Biochemist: Which surface does this 86-residue minibinder cover on the FKBP-type PPIase domain of trigger factor from Nitrosomonas eutropha?

The target is: GDRVNINYQGSLDGKNFAGGQADNYSVILGNGHLLEDFEASILGMSTGQEKTFDMTFPEDYSGKEVAGKKVTFTITLNKVEAPKLP

The starting binder is: MSERERARRLIRKLYRILEEEKVPDEVPAALMPQNLRKIKRPEDLESEVVEEILENIKSEEARRRFEEALERAFRELEEEEARENQ

Structural biologist: It covers an aromatic pocket formed by target Y8, F17, Y25, F38, F57, Y61 and F73, which holds binder M32 and P33. The binder's first helix meets the target loop around D60, while its third meets target S26 and H33. All structures and binding effects here are model predictions, not experimental findings.

Biochemist: How would you rate R8→K + N35→L + K38→T for binding?

Structural biologist: Very harmful, by prediction. Originally, binder R8 rests against target D60, while N35 and K38 hydrogen-bond to the target backbone from N31 to H33. The variant cannot be placed reliably. Leucine cannot make asparagine's side-chain bond, which may matter, but no substitution is isolated.

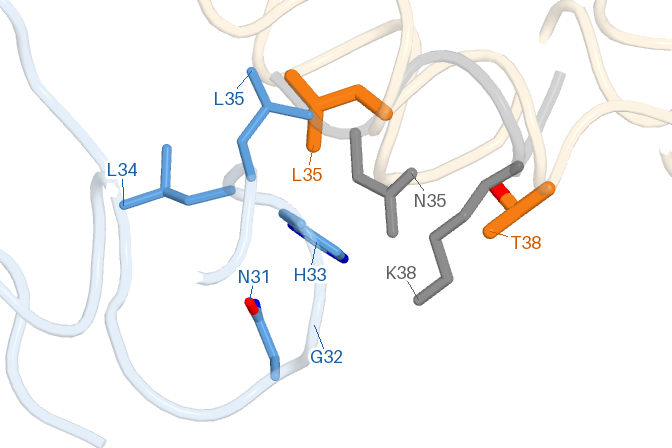
Binder N35→L + K38→T overlaid on the earlier pose near target N31 to L35, with old side chains gray, new ones orange and target residues blue. The close-ups each come from a single predicted structure, whose polar contacts are dashed; some don't hold up in repeat predictions, and the text doesn't count them.

Biochemist: If R4→K + A30→S + M32→Y were built, would it beat the running best?

Structural biologist: Probably not; it is predicted to fall far short, with no dependable binding mode. In the starting binder, R4 makes no lasting contact, the A30 backbone bonds to target Y25, and M32 occupies the pocket. A rigid, hydroxyl-bearing tyrosine may fit poorly there, though the other substitutions could contribute.

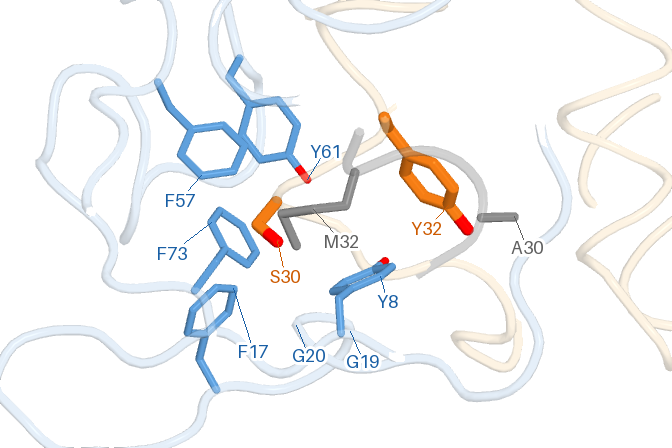
Binder M32→Y + A30→S overlaid on the earlier pose near target Y8, F17, F57 and Y61.

Biochemist: Is N56→I an improvement over the running best?

Structural biologist: No, it's a large predicted step backward. Binder N56, in the third helix, lies against target Y25 and S26 and hydrogen-bonds to the S26 backbone. With isoleucine the placement becomes uncertain, suggesting that this strand needs a polar partner.

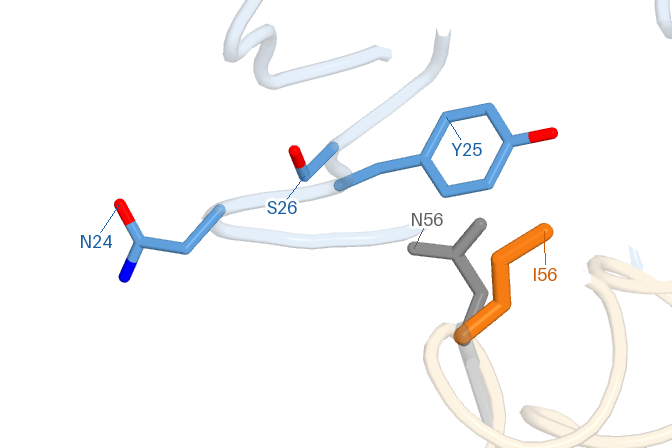
Binder N56→I beside target N24, Y25 and S26.

Biochemist: What's the binding verdict on A29→G?

Structural biologist: Unfavorable: much weaker predicted binding. Binder A29, in the second helix, touches target G19 and bonds through its backbone to target Y8. The glycine variant has no trustworthy pose; losing the methyl group may both remove packing and loosen the helix.

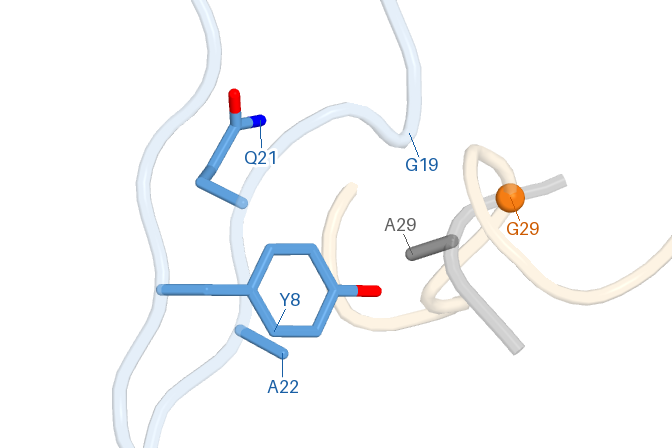
Binder A29→G near target Y8 and G19.

Biochemist: Is A29→K neutral as far as binding goes?

Structural biologist: No, it's predicted to be detrimental. Lysine keeps the contacts with target Y8 and G19, while binder M32 gains contact with target G19, and binder K38 with target H33. These contacts don't explain the decline.

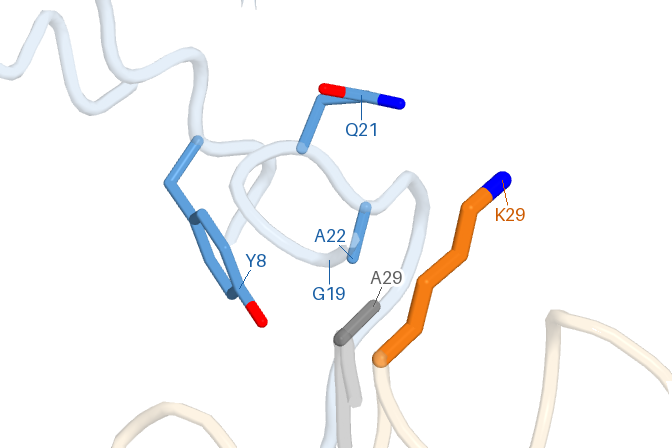
Binder A29→K near target Y8, G19, Q21 and A22.

Biochemist: Were the binder to carry M32→L, how would it fare?

Structural biologist: Better than the running best, by prediction, so it is carried forward. Leucine retains methionine's contacts with target Y8, F17, F57 and F73, and packing against target Y61 gives way to hydrogen bonds from the backbone of binder L31 and L32. Binder N35 now touches target L35, and binder E52 trades its bond to the target I28 backbone for one to N31. Leucine may fill the pocket while having less flexibility to lose.

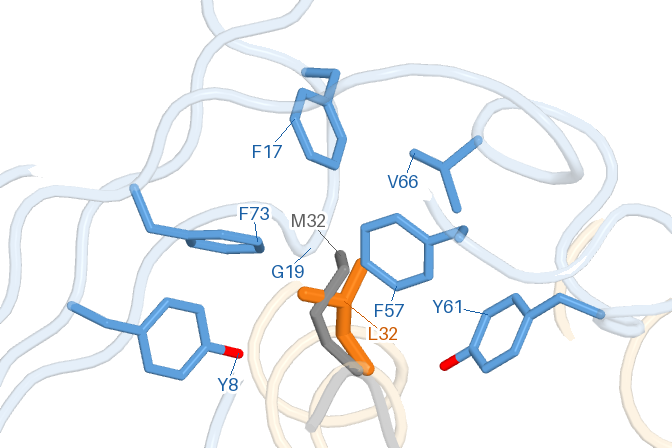
Binder M32→L among target Y8, F17, F57, Y61 and F73.

Biochemist: How would you rate L54→R?

Structural biologist: Very harmful, the prediction says. Binder L54, in the third helix, has no persistent target contact, yet arginine leaves the complex poorly defined. Contacts offer no explanation; perhaps the charge disturbs the binder's own fold.

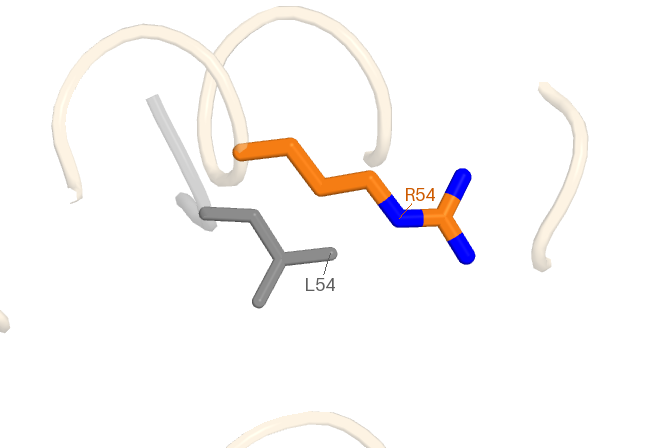
Binder L54→R, with no target residue close enough to show.

Biochemist: Assuming E19→N were built, would it beat the running best?

Structural biologist: Probably not; it is expected to fall far short. Binder E19, in the first helix, doesn't consistently reach the target in this design, and the variant cannot be positioned reliably. The interface gives no reason, though asparagine is a poorer helix former.

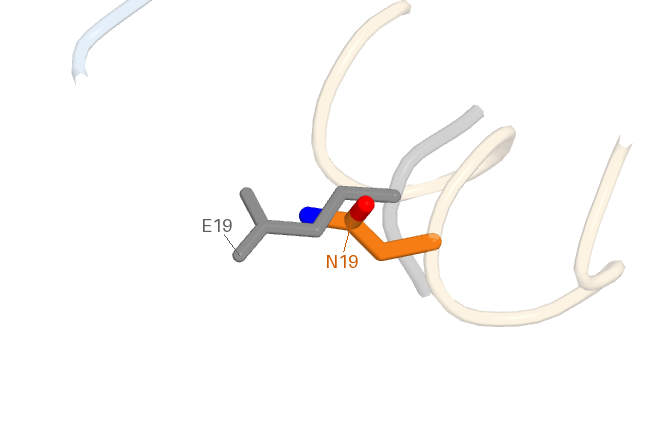
Binder E19→N overlaid on the earlier pose, with no target residue nearby.

Biochemist: Is Y15→F + N35→F + E55→N an improvement?

Structural biologist: No, modelled binding takes a large step backward. Without its hydroxyl, binder residue 15 loses the bond to target Y61, though it still touches S62. Binder F35 loses the contacts with target H33 to L35, and binder N55 loses the salt bridge to target R3 and bond to S26. Binder E52 picks up R3 but gives up its bond to target N31 and packing against H33. Any of these losses could contribute.

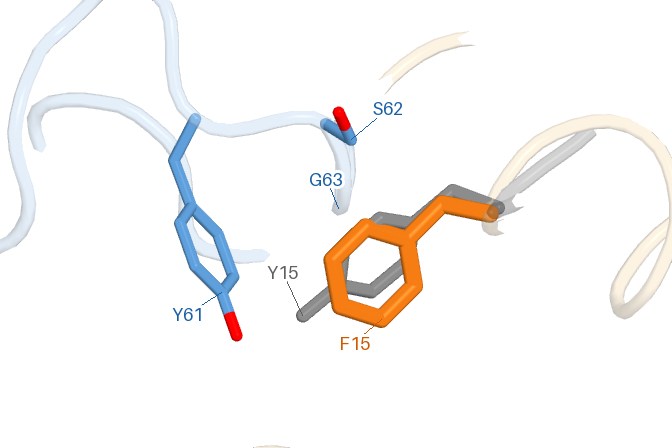
Binder Y15→F beside target Y61, S62 and G63.

Biochemist: What's the verdict on A29→L + A30→L + L32→I?

Structural biologist: Unfavorable: far weaker computed binding, and no settled arrangement. In the running best, the backbones of these alanines bond to target Y8 and Y25 while binder L32 fills the pocket. Added bulk and isoleucine's branching near the backbone may crowd this close approach, but their effects can't be separated.

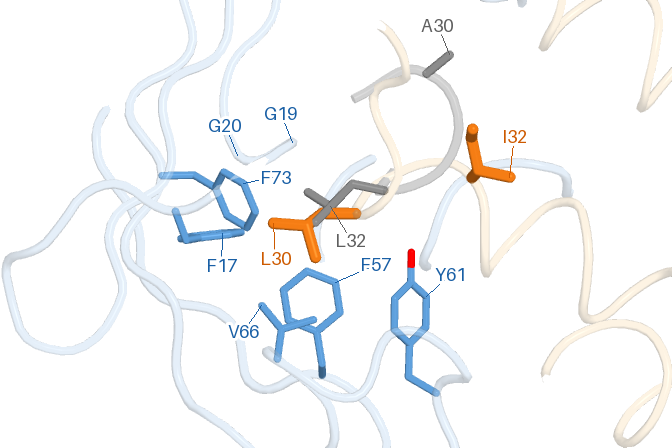
Binder A30→L + L32→I overlaid on the earlier pose near target F17, G19, F57 and Y61.

Biochemist: Is Y15→W + Q34→F + E48→V a neutral change?

Structural biologist: No, it's predicted to be beneficial, and all three are kept. Binder W15 lies across target Y61, S62 and G63, replacing tyrosine's hydrogen bond with packing. Binder F34 exchanges glutamine's bond to target Y25 for contact with H33 and L34, and binder V48 still meets H33. Binder R8 gains a salt bridge to target D60, while binder L31 loses its Y61 bond and E52 its H33 packing. More nonpolar coverage plausibly helps, but the credit belongs to the set.

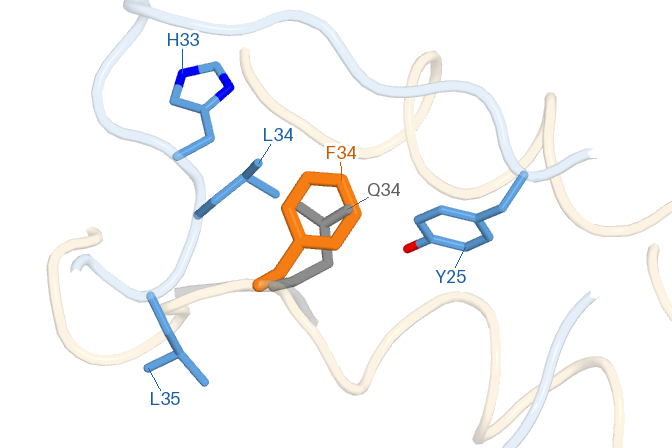
Binder Q34→F near target Y25, H33, L34 and L35.

Biochemist: Were the binder to carry I11→T + P28→V + A29→L, how would it compare?

Structural biologist: Far worse than the running best, by prediction. Binder residue 11 only grazes target S62 either way. Binder residues 28 and 29 shift from target G19 to A18 and Y8, respectively. Binder L32 loses its contact with target Y8 and bond to Y61, and the bridge to target D60 disappears. The reshaped second helix may seat L32 less well.

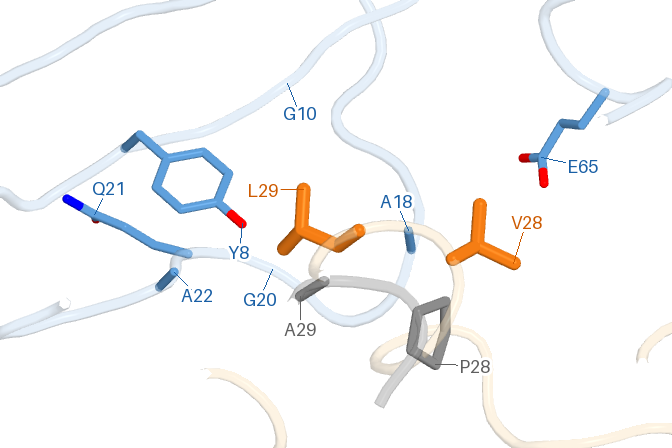
Binder A29→L + P28→V near target Y8, A18 and G20.

Biochemist: How would you rate I11→A + N35→D + D44→E?

Structural biologist: Beneficial in the prediction, making it the running best. Binder A11 still just brushes target S62, and binder D35 preserves the backbone pairing with target H33 and contact with L35. The longer binder E44 hydrogen-bonds to target H33, where aspartate had no stable contact. Binder E19 and K38 gain bonds to the backbone of target K64 and L34, respectively, while binder R37 loses packing against D60. The added bonds may explain the gain, though no substitution is tested alone.

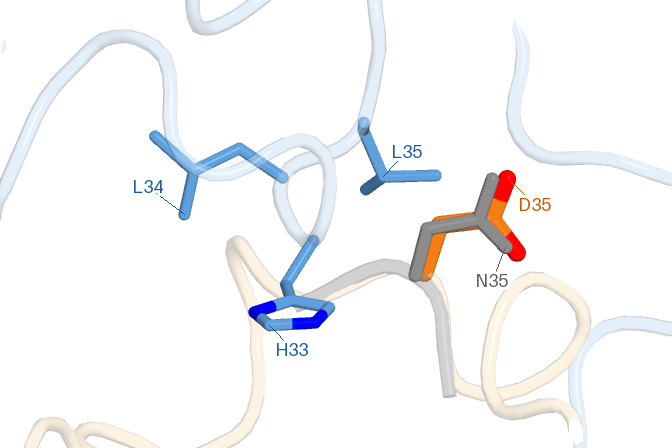
Binder N35→D beside target H33, L34 and L35.

Biochemist: If A29→M + L32→E + F34→L were built, would it beat the running best?

Structural biologist: Probably not; its computed binding falls far short. Binder M29 adds contacts with target A22 and Y25, and binder residue 34 trades contact with target L34 for a backbone bond to Y61. Binder E32, however, loses leucine's packing against target Y8, Y61 and F73. A charge in the aromatic pocket is a plausible, unproven cause.

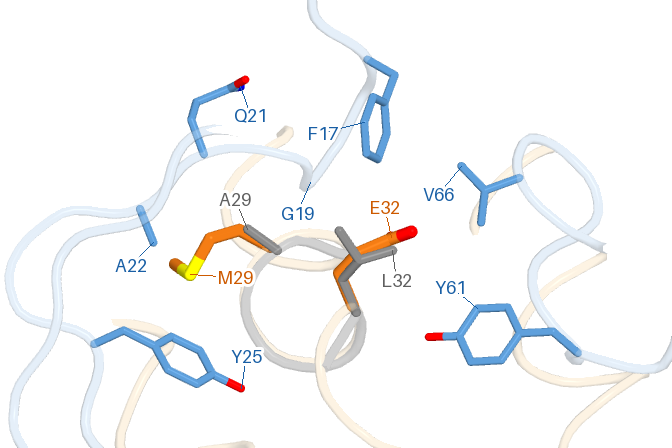
Binder L32→E + A29→M near target F17, G19, A22, Y25 and Y61.

Biochemist: Is V48→L an improvement over the running best?

Structural biologist: No, it's predicted to be on par, so valine stays. Either side chain reaches target H33 from the third helix, although binder E44 loses its H33 bond in the variant. This position seems to tolerate a little extra bulk, and that bond may be dispensable.

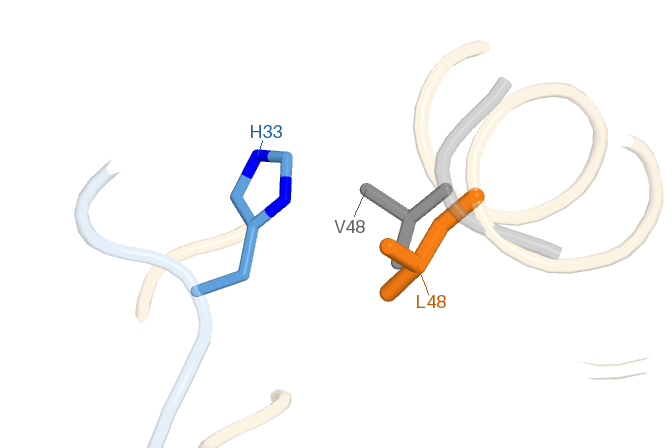
Binder V48→L beside target H33.

Biochemist: What's the binding verdict on R8→N?

Structural biologist: Unfavorable: weaker predicted binding. Binder R8 forms a salt bridge from the first helix to target D60, whereas asparagine makes no lasting contact, presumably lacking both the reach and the charge.

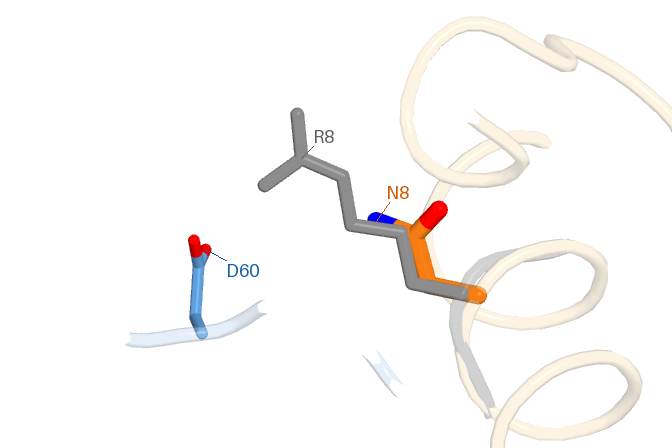
Binder R8→N near target D60.

Biochemist: Is D25→L + D35→I + N56→L neutral for binding?

Structural biologist: No, it's predicted to be severely detrimental, leaving the docking uncertain. Beforehand, binder D25 touches target A18, binder D35 pairs with the target H33 backbone, and binder N56 bonds to the target S26 backbone. Given the N56→I result, losing that amide could suffice, but the other substitutions may also hurt.

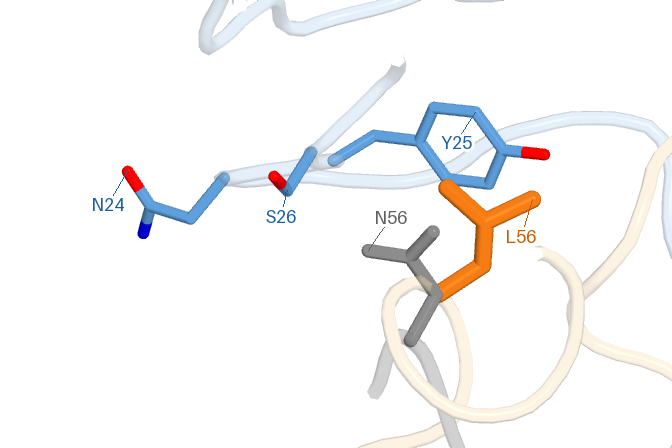
Binder N56→L overlaid on the earlier pose beside target N24, Y25 and S26.

Biochemist: Were the binder to carry R37→V, how would it fare?

Structural biologist: Far worse than the running best, according to the prediction. Binder R37 extends from the loop to lie against target P58 and form a salt bridge with D60; valine merely skims target S62. Binder E19, K38 and E44 also lose their hydrogen bonds, despite new contacts from binder R12 and V49. The arginine may therefore steady the wider interface.

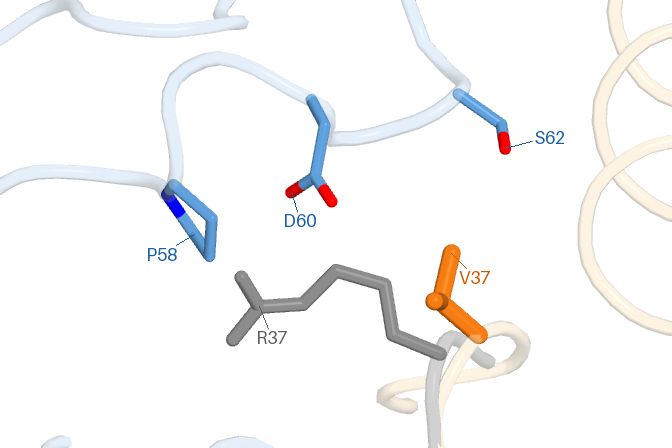
Binder R37→V near target P58, D60 and S62.

Biochemist: Which design comes out best overall?

Structural biologist: The one carrying I11→A + Y15→W + M32→L + Q34→F + N35→D + D44→E + E48→V, which has a confidently modelled interface and is predicted to bind far better than the start.

Its sequence is: MSERERARRLARKLWRILEEEKVPDEVPAALLPFDLRKIKRPEELESVVVEEILENIKSEEARRRFEEALERAFRELEEEEARENQ

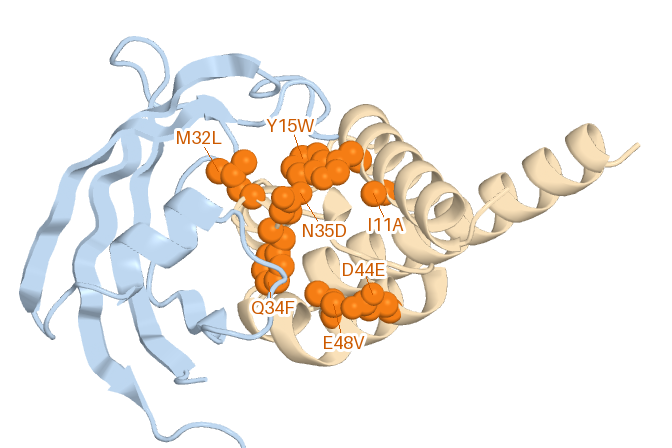
The final complex, with the target pale blue, the binder pale orange and side chains that differ from the start as orange spheres.

Biochemist: So what does this target want from a binder?

Structural biologist: The predictions favor leucine at binder position 32, beside P33, in the aromatic pocket, and alanine at 29, where it outperforms glycine and lysine. Around the pocket, they favor aromatic W15 and F34 against the target's Y61 and H33 loops, along with acidic D35 and E44, though each pair arrived with another substitution. Valine or leucine serves at binder 48. They also favor polar anchors: binder R8 and R37 for target D60, and binder N56 for the target S26 backbone.

They disfavor removing those anchors, and combinations that put tyrosine, isoleucine or glutamate at binder 32, bulk at 29 and 30, or a hydrophobic residue at 35. Positions without direct contacts also deserve care, since L54→R and E19→N each sharply weaken predicted binding.